Antibody Fv design against an endonuclease domain-containing protein

Target, an endonuclease domain-containing protein from Saprospirales: MSYKTVLELARWMRTNPTPAEQIFWSKVRNKKFYGLKFYRQYIIEHSNILGSKSFFISDFYCHQGKTIIEIDGDIHHYQMEYDQLREERLIEMEYNILRFENDLVLNNWNAVESELKRKLLL

Starting heavy (HC) and light (LC) variable domains, each numbered sequentially: VH: QVQLLESGGGLVQPGRSLRLSCAASGFTLNNYYMHWVRQPPGKGLEWVSGSSPGGSSTVYADSVKGRFTISRDSAKNSLHLQMNSLRVEDTALYYCAKVDFFGILGVPKTWWFGIWGQGTMVTVSS VL: AIRMTQSPSSLSASVGDRVTITCRASQSIFDFLNWYQQKPGKAPNLLIYAADKLQSGVPSRFSGSGSGTDFTLTISSLQPEDFATYYCQQGIRDSTTFGGGTKVEIK

Structure prediction before any mutation:
Amino acid sequence: MSYKTVLELARWMRTNPTPAEQIFWSKVRNKKFYGLKFYRQYIIEHSNILGSKSFFISDFYCHQGKTIIEIDGDIHHYQMEYDQLREERLIEMEYNILRFENDLVLNNWNAVESELKRKLLL
Amino acid sequence: QVQLLESGGGLVQPGRSLRLSCAASGFTLNNYYMHWVRQPPGKGLEWVSGSSPGGSSTVYADSVKGRFTISRDSAKNSLHLQMNSLRVEDTALYYCAKVDFFGILGVPKTWWFGIWGQGTMVTVSS
Amino acid sequence: AIRMTQSPSSLSASVGDRVTITCRASQSIFDFLNWYQQKPGKAPNLLIYAADKLQSGVPSRFSGSGSGTDFTLTISSLQPEDFATYYCQQGIRDSTTFGGGTKVEIK
């Protein structure tokens, strides 16, 4: 998939969020979470082999702590074998990965907020 | 030999409830996205509901939202559909389906229903 | 919800004919489109995923093309076992929609 297509897909996903993504974004957009800037559907180039580039699209990203945030239960992010390889690659690139259950984001923001504070503000 | 077997269909009156079951064999159902798809007699396929691995996320078609609940029983390796406040337009053959992906490292890929059951018939009529 | 408009709703054809079925999405779904075949009394079977990728065991006379909003399923030389109903399905997010179906009948 070309970078142009990846960029178009990321834009589409920003305008077509899941309910959990809508709630998460509503809490963190416009630096509302302790002045930190969050990005939605953030594109990460993870390899470039002989000019053939490969990318990830994270649900959310914060530069503080080089932190990727993934909402569990998104069909595009959850496949056991493939998720394991993706996670290993991101760890090799020194990203921190936070995962939140879809249900937790929808129904218990206080728990999400506590974990975000612990990882991003300490 | 991966298989899905639906059960629990039958004839019910409008406003009543019915619970469908889908027994999985050959794989651990709780590790996969699982959906219900229905087909009214002589008509096309209509998606009903989906459940993420472990049941942490559920989605519903607008036509059933608030009336139907998808759930899993990991001990029985089964998927369920609780159908409340049934209407005549809910009359259909109900399929259980397992999601497959084409996926390696990279951006999101499409998904499809790779394994289907034979269906269980639900008839809602007075 | 993303609407999928499939055409024609039915067609009549002879063995050996080239058959073309179209599917249009109400907004771009990139290549996140799948095609199924369903025979009477049977569950649907996947033919094509990701717009143009042939499922294992599917004859090479089946092909898919398109991206964005306009997609085509082609049967290059219709065989007796191909008389069935065909459905497109978008798989871009956690919910999905099917096209209305195209019934292919013997002429």
């Amino acid at each position: 998939m070309s970078y142009k297509t990846v960029l178009e897909l990321a834009r589409w996903m920003r305008t077509n969020p899941t309910p959990a993504e809508q709630i998460f974004w509503s809490k963190v957009r416009n630096k509302k979470f302790y002045g930190l800037k969050f990005y939605r559907q953030y594109i990460i180039e993870h390899s470039n082999i002989l000019g053939s580039k490969s990318f990830f699209i994270s649900d959310f990203y914060c530069h503080q702590g080089k932190t990727i945030i993934e909402i569990d239960g998104d069909i595009h992010h959850y496949q056991m074998e493939y998720d394991q390889l993706r996670e290993e690659r991101l760890i090799e690139m020194e990203y921190n990965i936070l995962r939140f259950e879809n249900d937790l984001v929808l129904n218990n923001w206080n728990a999400v907020e506590s974990e975000l504070k612990r990882k991003l503000l300490l | 030999q991966v298989q899905l077997l639906e059960s629990g269909g039958g004839l019910v009156q409008p406003g009543r409830s019915l619970r469908l079951s889908c027994a999985a064999s050959g794989f651990t159902l709780n590790n996969y996205y699982m959906h219900w798809v229905r087909q009214p007699p002589g008509k096309g396929l209509e998606w009903v509901s989906g459940s993420s691995p472990g049941g942490s996320s559920t989605v519903y078609a607008d036509s059933v939202k608030g009336r139907f609940t998808i759930s899993r029983d990991s001990a029985k390796n089964s998927l369920h559909l609780q159908m409340n406040s049934l209407r005549v337009e809910d009359t259909a053959l109900y399929y259980c389906a397992k999601v497959d992906f084409f996926g390696i490292l990279g951006v999101p890929k499409t998904w499809w229903f790779g394994i289907w059951g034979q269906g269980t018939m639900v008839t809602v009529s007075s | 919800a993303i609407r999928m408009t499939q055409s024609p709703s039915s067609l009549s054809a002879s063995v050996g004919d080239r058959v073309t079925i179209t599917c249009r999405a109400s907004q771009s779904i990139f290549d996140f489109l799948n095609w199924y075949q369903q025979k009477p009394g049977k569950a649907p079977n996947l033919l094509i995923y990701a717009a143009d990728k042939l499922q294992s065991g599917v004859p090479s006379r089946f092909s898919g093309s398109g991206s964005g909003t306009d997609f085509t399923l082609t049967i290059s030389s219709l065989q007796p076992e191909d008389f069935a109903t065909y459905y497109c399905q978008q798989g871009i997010r956690d919910s999905t929609t099917f096209g209305g179906g195209t019934k292919v009948e013997i002429k």

Every structure here is predicted, and each binding outcome is computed from those models rather than measured.

1. HC Phe101→Leu, in CDR-H3, reduces predicted binding relative to the starting design. The phenylalanine rests against target Ile75, whereas the leucine variant has no reliable placement on the target. The broad ring may help seat the loop in this starting context. The starting design remains the current lead.

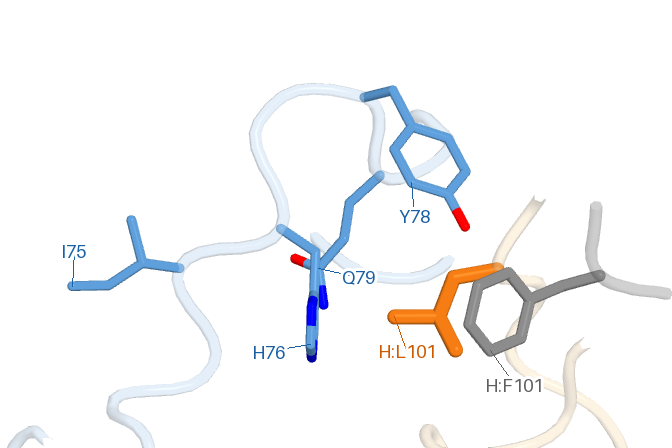
HC Phe101→Leu, with the old side chain in gray, the new one in orange, and target Ile75, His76, Tyr78 and Gln79 in blue. Only one of the repeated predictions is pictured each time, with dashes for its possible hydrogen bonds; only those that persist from model to model count as bonds in the text.

2. With HC Leu105→Gly, HC Trp112→Pro and LC Ile92→Leu, the modelled interface deteriorates. In the current lead, HC Leu105 in CDR-H3 lies against target Phe56, Leu85 and Arg86, LC Ile92 in CDR-L3 meets target Trp12, and HC Trp112 has no consistent partner. The variant's position is uncertain. Glycine removes a hydrophobic side chain and proline constrains the backbone, but their effects cannot be separated.

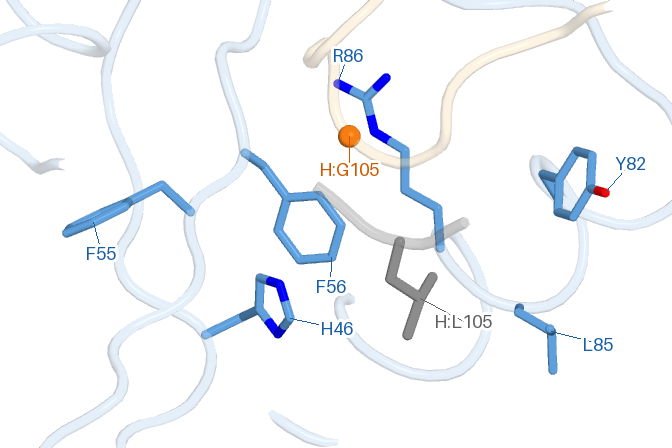
HC Leu105→Gly, overlaid on the earlier pose, near target Phe56, Leu85 and Arg86.

3. HC Tyr33→Gly, HC Leu105→Ile and LC Gly91→Asp together reduce predicted binding. They remove a CDR-H1 ring that contacts target Ile75, reshape the side chain on target Phe56, and add a charge near target His76. No dependable pose emerges to show which matters.

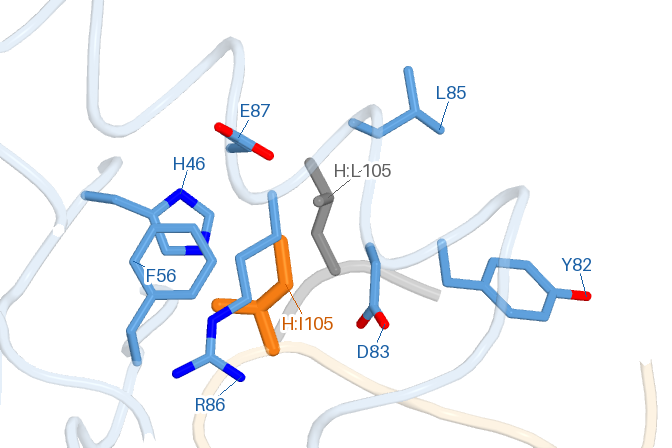
HC Leu105→Ile, overlaid on the earlier pose, beside target Phe56, Leu85 and Arg86.

4. With HC Gly103→Arg, HC Pro108→Gly and LC Phe30→Trp, the modelled interface improves. In CDR-L1, the larger indole keeps phenylalanine's contacts with target Glu8, Leu9 and Trp12, reaches Met1, and hydrogen-bonds to the Thr5 backbone, which a phenyl ring cannot do. HC Arg103 replaces an unengaged glycine, contacting target Phe56 and the Ile57 backbone and forming a salt bridge with Glu70, though it lies against the like-charged Arg86. The pose shifts, and HC Val107 takes over the target Leu9 contact lost with the proline. No swap earns sole credit, and all three enter the current lead.

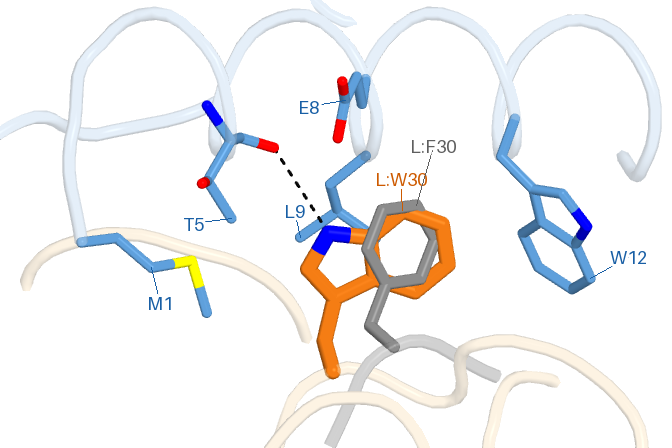
LC Phe30→Trp among target Met1, Thr5, Glu8, Leu9 and Trp12.

5. HC Ser56→Phe, HC Phe101→Ser and HC Leu105→Ser leave predicted binding about the same. In CDR-H2, the new ring trades serine's hydrogen bonds to target Asp103 and Asn107 for packing. HC position 101 stays marginal, while HC Ser105 loses leucine's contacts with target His46, Tyr82 and Arg86. Gains and losses may cancel, and the swaps are not kept.

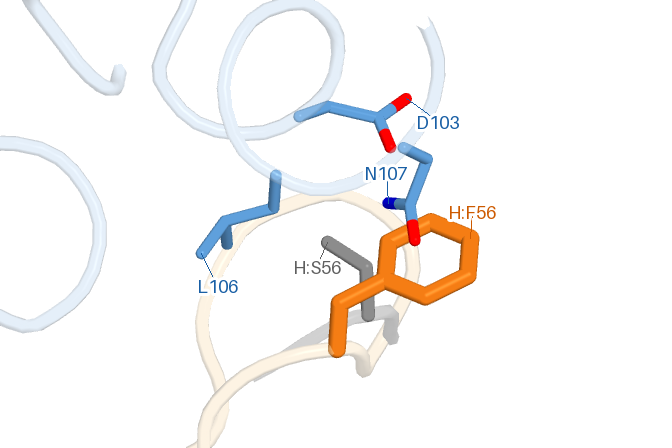
HC Ser56→Phe beside target Asp103, Leu106 and Asn107.

6. After HC Tyr33→Ser, HC Arg103→Lys and HC Gly106→His, predicted binding is reduced. Lysine preserves the salt bridge to target Glu70 but none of arginine's other contacts. Histidine loses glycine's backbone hydrogen bonds with target Phe56 and Ile57, perhaps because a side chain hinders close approach. Serine exchanges tyrosine's packing on target Gly73 for a backbone hydrogen bond to Asp74. The current lead stands.

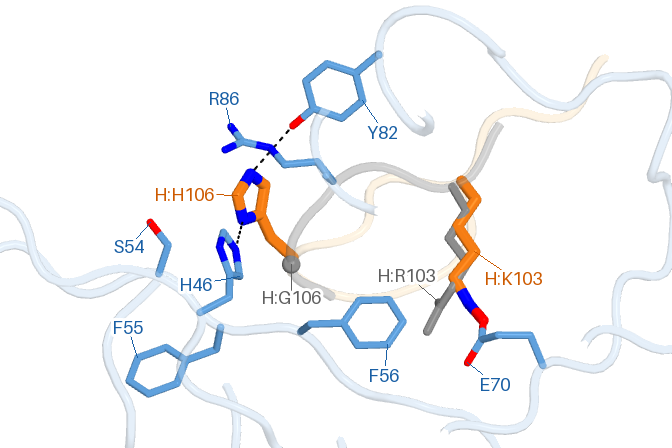
HC Arg103→Lys and HC Gly106→His near target Phe56, Glu70 and Arg86.

7. LC Gln27→Met, in CDR-L1, improves predicted binding. Glutamine only grazes target Trp12, while methionine settles against it. A flexible, nonpolar thioether plausibly suits this helix-borne indole better than a polar amide does. The swap joins the current lead.

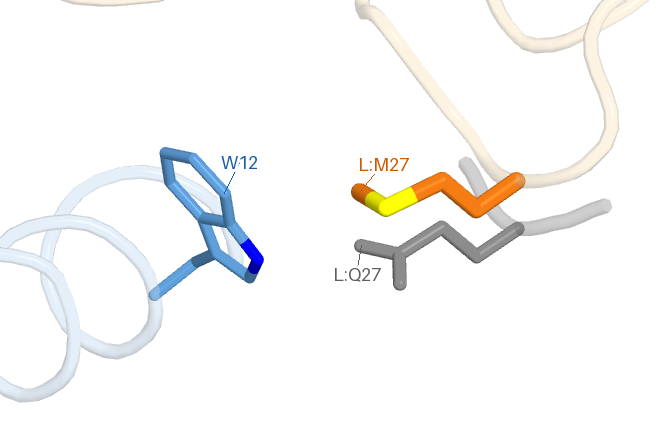
LC Gln27→Met next to target Trp12.

8. With LC Ile92→Val, the modelled interface deteriorates. Both side chains touch target Trp12, so the contacts do not explain the difference, although the shorter valine may cover the ring less fully. Isoleucine stays.

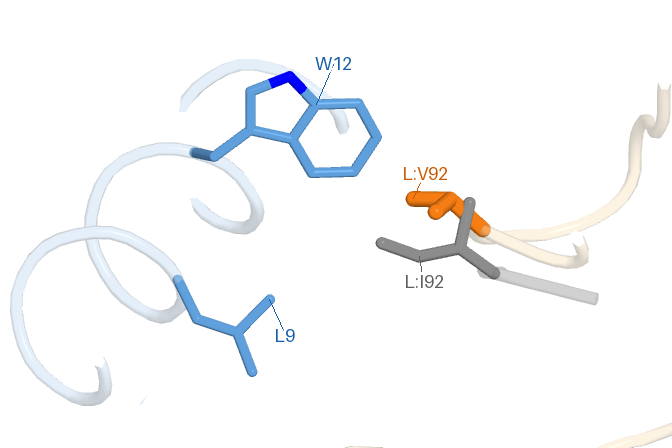
LC Ile92→Val with target Leu9 and Trp12.

9. This step combines HC Phe101→Leu, HC Phe102→Lys and HC Arg103→Met, and predicted binding is improved. HC Leu101 keeps phenylalanine's contact with target Gln79 and adds Met80. In the current lead's model, HC Phe102 and HC Arg103 only brush the target. Now HC Lys102 rests on target Glu81, and HC Met103 nestles against target Met80, Tyr82 and Arg86. Main-chain hydrogen bonds join HC Leu101 to target Glu81, and HC Met103 to target Glu81 and Asp83. This pairing may outweigh the contacts HC Val107 loses with target Phe55 and Ile57. The swaps carry forward together, and leucine's different showing in step 1 suggests that context matters.

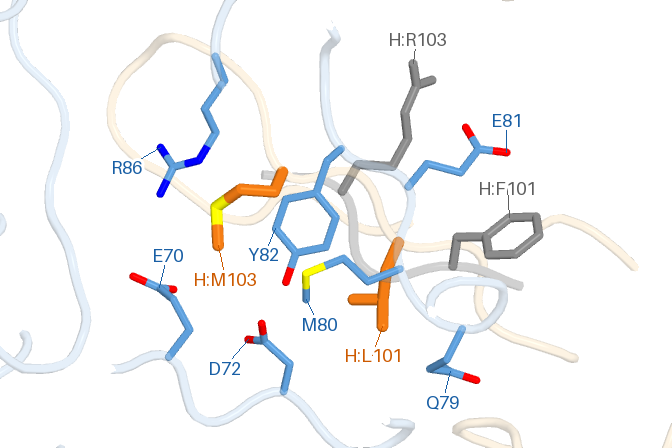
HC Arg103→Met and HC Phe101→Leu along target Gln79, Met80, Glu81, Tyr82 and Arg86.

10. HC Val107→Arg, HC Lys109→Arg and LC Trp30→Tyr sharply reduce predicted binding. In the current lead, HC Lys109 in CDR-H3 forms salt bridges with target Asp59 and Asp72, HC Val107 touches target Met1, and LC Trp30 spans the target's first helix. The variant cannot be placed reliably. Arginine's wider tip may fit the acidic site poorly, but either other swap could be responsible. None is kept.

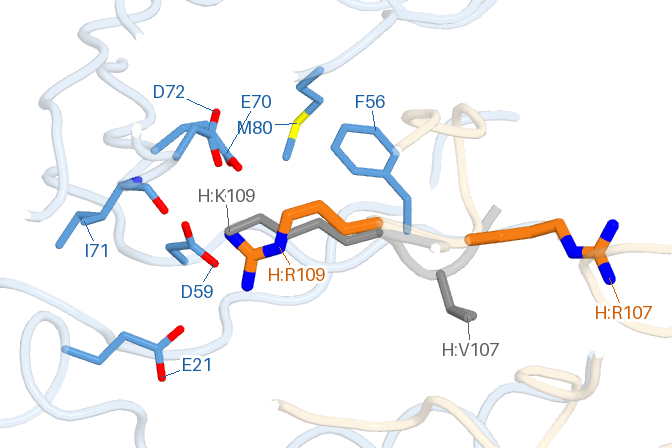
HC Lys109→Arg and HC Val107→Arg, overlaid on the earlier pose, near target Phe56, Asp59 and Asp72.

11. HC Leu105→Asp lowers predicted binding. Leucine fits against target His46, Phe56, Leu85 and Arg86, while aspartate merely skims Phe55 and Phe56. Nearby CDR-H3 residues gain contact with target Ile57, but HC Met103 loses its hydrogen bond to target Glu81. A short carboxylate seems ill suited to this largely nonpolar patch, despite the nearby arginine. Leucine is retained.

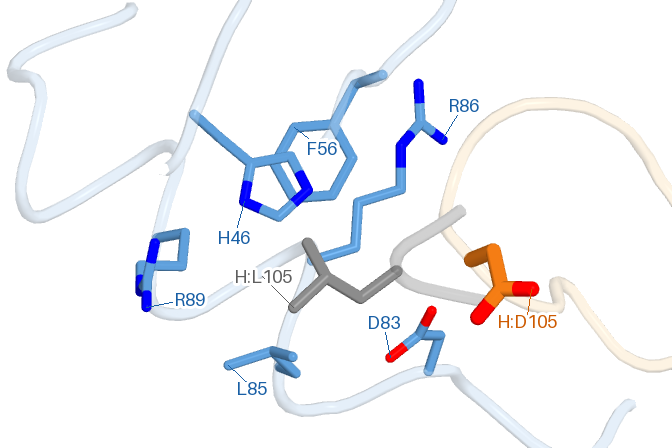
HC Leu105→Asp facing target His46, Phe56, Leu85 and Arg86.

12. With HC Val107→Lys, the modelled interface deteriorates markedly. Lysine touches target Met1 just as valine does, but LC Trp30 and LC Asp31 both lose that residue. The long, charged side chain may disturb how the target's N-terminus sits between the chains. Valine remains.

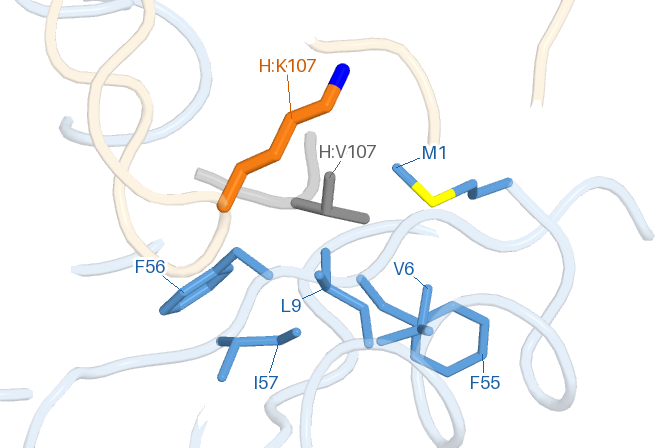
HC Val107→Lys near target Met1, Leu9, Phe55 and Ile57.

13. HC Ser56→Glu, HC Leu101→Pro and HC Gly106→Val greatly reduce predicted binding. The variant has no trustworthy pose, so explanations are tentative. Proline lacks the backbone NH that pairing with target Glu81 may need, valine adds bulk beside target Phe55 to Ile57, and glutamate brings like charge near target Asp103. The current lead is unchanged.

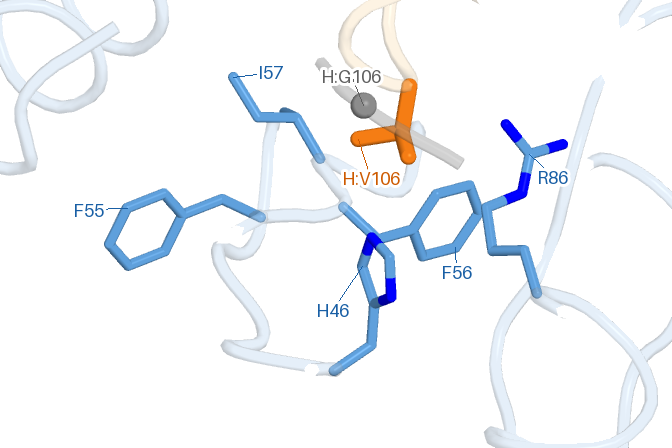
HC Gly106→Val beside target Phe55, Phe56 and Ile57.

14. After HC Tyr32→Leu, in CDR-H1, predicted binding falls steeply. Tyrosine contacts target Tyr78 and Gln79, whereas leucine keeps only Gln79. HC Asn31 also loses target Tyr78, though HC Tyr33 gains target Gly73. The aromatic ring probably holds this loop against the target's tyrosine, and it stays.

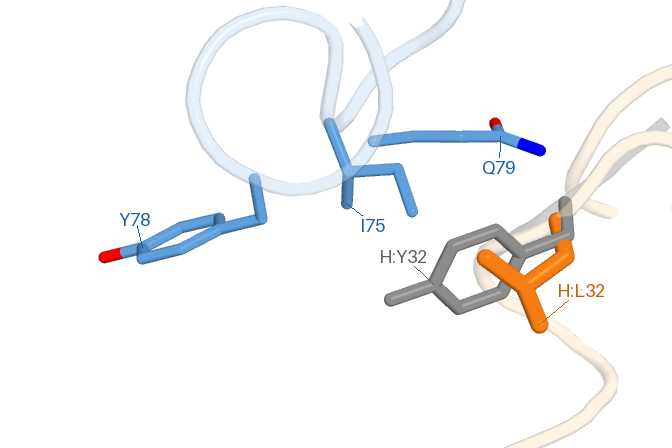
HC Tyr32→Leu with target Ile75, Tyr78 and Gln79.

15. The swaps are HC Ser56→Val, HC Lys109→Thr and LC Phe32→Trp, and the modelled interface deteriorates severely. No reliable pose results. Short, neutral threonine cannot reproduce lysine's salt bridges with target Asp59 and Asp72, and tryptophan may crowd the place where phenylalanine meets target Leu9. HC Ser56 makes only glancing contact beforehand. The causes remain entangled, and all three are dropped.

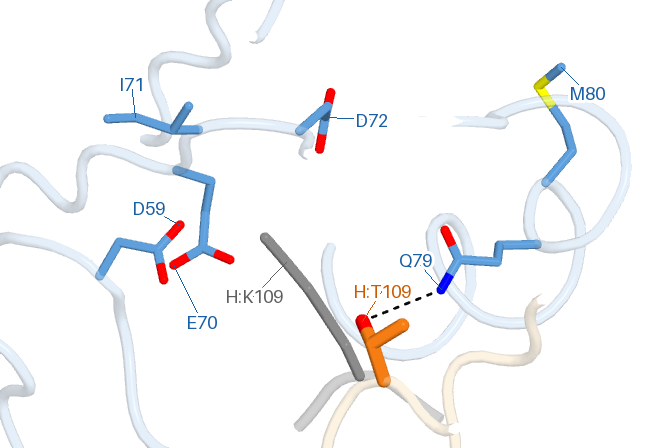
HC Lys109→Thr near target Asp59, Ile71, Asp72 and Met80.

16. LC Asp31→Gly, in CDR-L1, reduces predicted binding. Aspartate leans on target Met1, while glycine has no lasting contact. CDR-H3 gains contact with target Ile57 but loses packing on His46 and Leu85 and a hydrogen bond to Asp83, suggesting that the effect spreads across chains. Aspartate is kept.

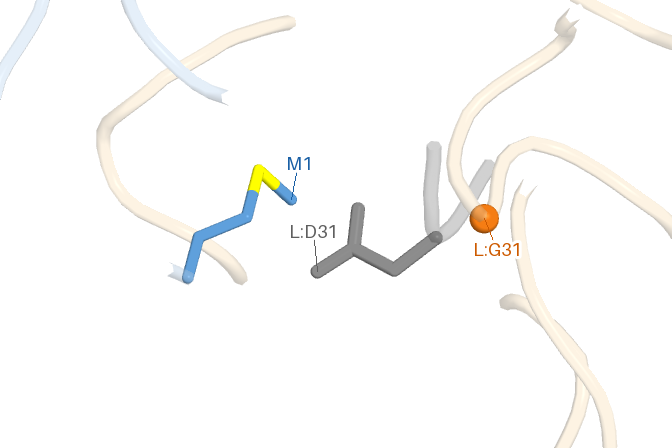
LC Asp31→Gly beside target Met1.

17. With HC Ile104→His, HC Leu105→Ile and HC Gly106→Asp, predicted binding is much reduced. HC position 104 remains peripheral. HC Ile105 keeps target Phe56 and Arg86 but loses His46 and Leu85, while HC Asp106 gains target Met1 and a backbone hydrogen bond with Ile57. The pose moves and CDR-H1 loses its hold on target Tyr78, which may outweigh the gains. The swaps are set aside.

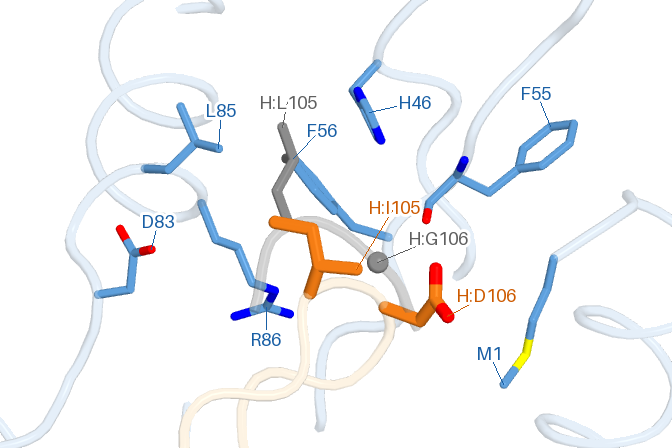
HC Leu105→Ile and HC Gly106→Asp among target Met1, His46, Phe56, Leu85 and Arg86.

The best design overall comes from step 9: VH: QVQLLESGGGLVQPGRSLRLSCAASGFTLNNYYMHWVRQPPGKGLEWVSGSSPGGSSTVYADSVKGRFTISRDSAKNSLHLQMNSLRVEDTALYYCAKVDLKMILGVGKTWWFGIWGQGTMVTVSS VL: AIRMTQSPSSLSASVGDRVTITCRASMSIWDFLNWYQQKPGKAPNLLIYAADKLQSGVPSRFSGSGSGTDFTLTISSLQPEDFATYYCQQGIRDSTTFGGGTKVEIK

It carries HC Phe101→Leu, Phe102→Lys, Gly103→Met and Pro108→Gly, with LC Gln27→Met and Phe30→Trp. Predicted binding is greatly improved over the start, and confidence in the modelled interface is moderate.

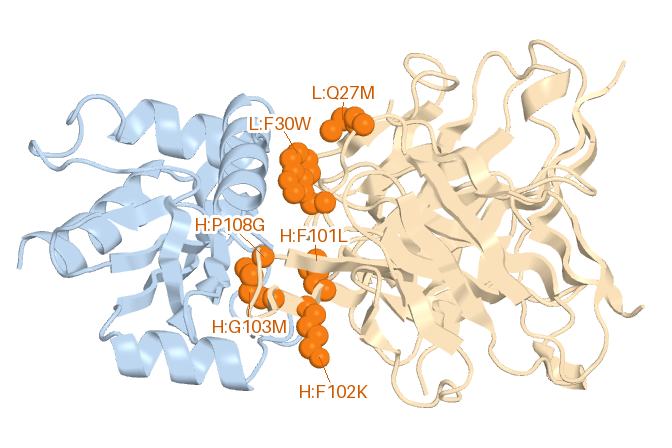
The final complex, with the target pale blue, the binder pale orange, and side chains that differ from the start as orange spheres.

The predictions favor nonpolar and aromatic cover for the target's first helix, especially Leu9 and Trp12, supplied by LC Met27, Trp30, Phe32 and Ile92. LC Arg93 adds a salt bridge to target Glu21, while HC Val107 and LC Asp31 hold target Met1. Around target Tyr78 to Asp83, the models favor aromatic HC Tyr32 and a CDR-H3 that pairs backbone to backbone through hydrophobic HC Leu101 and Met103. Leucine suits HC position 105, beside target Phe56 and Leu85. HC Lys109 complements target Asp59 and Asp72, and HC Gly106 appears worth keeping, although both are only changed in combinations. The predictions argue against aspartate at HC 105, long positive side chains at HC 107, losing the ring at HC 32, and trimming LC 31 or LC 92.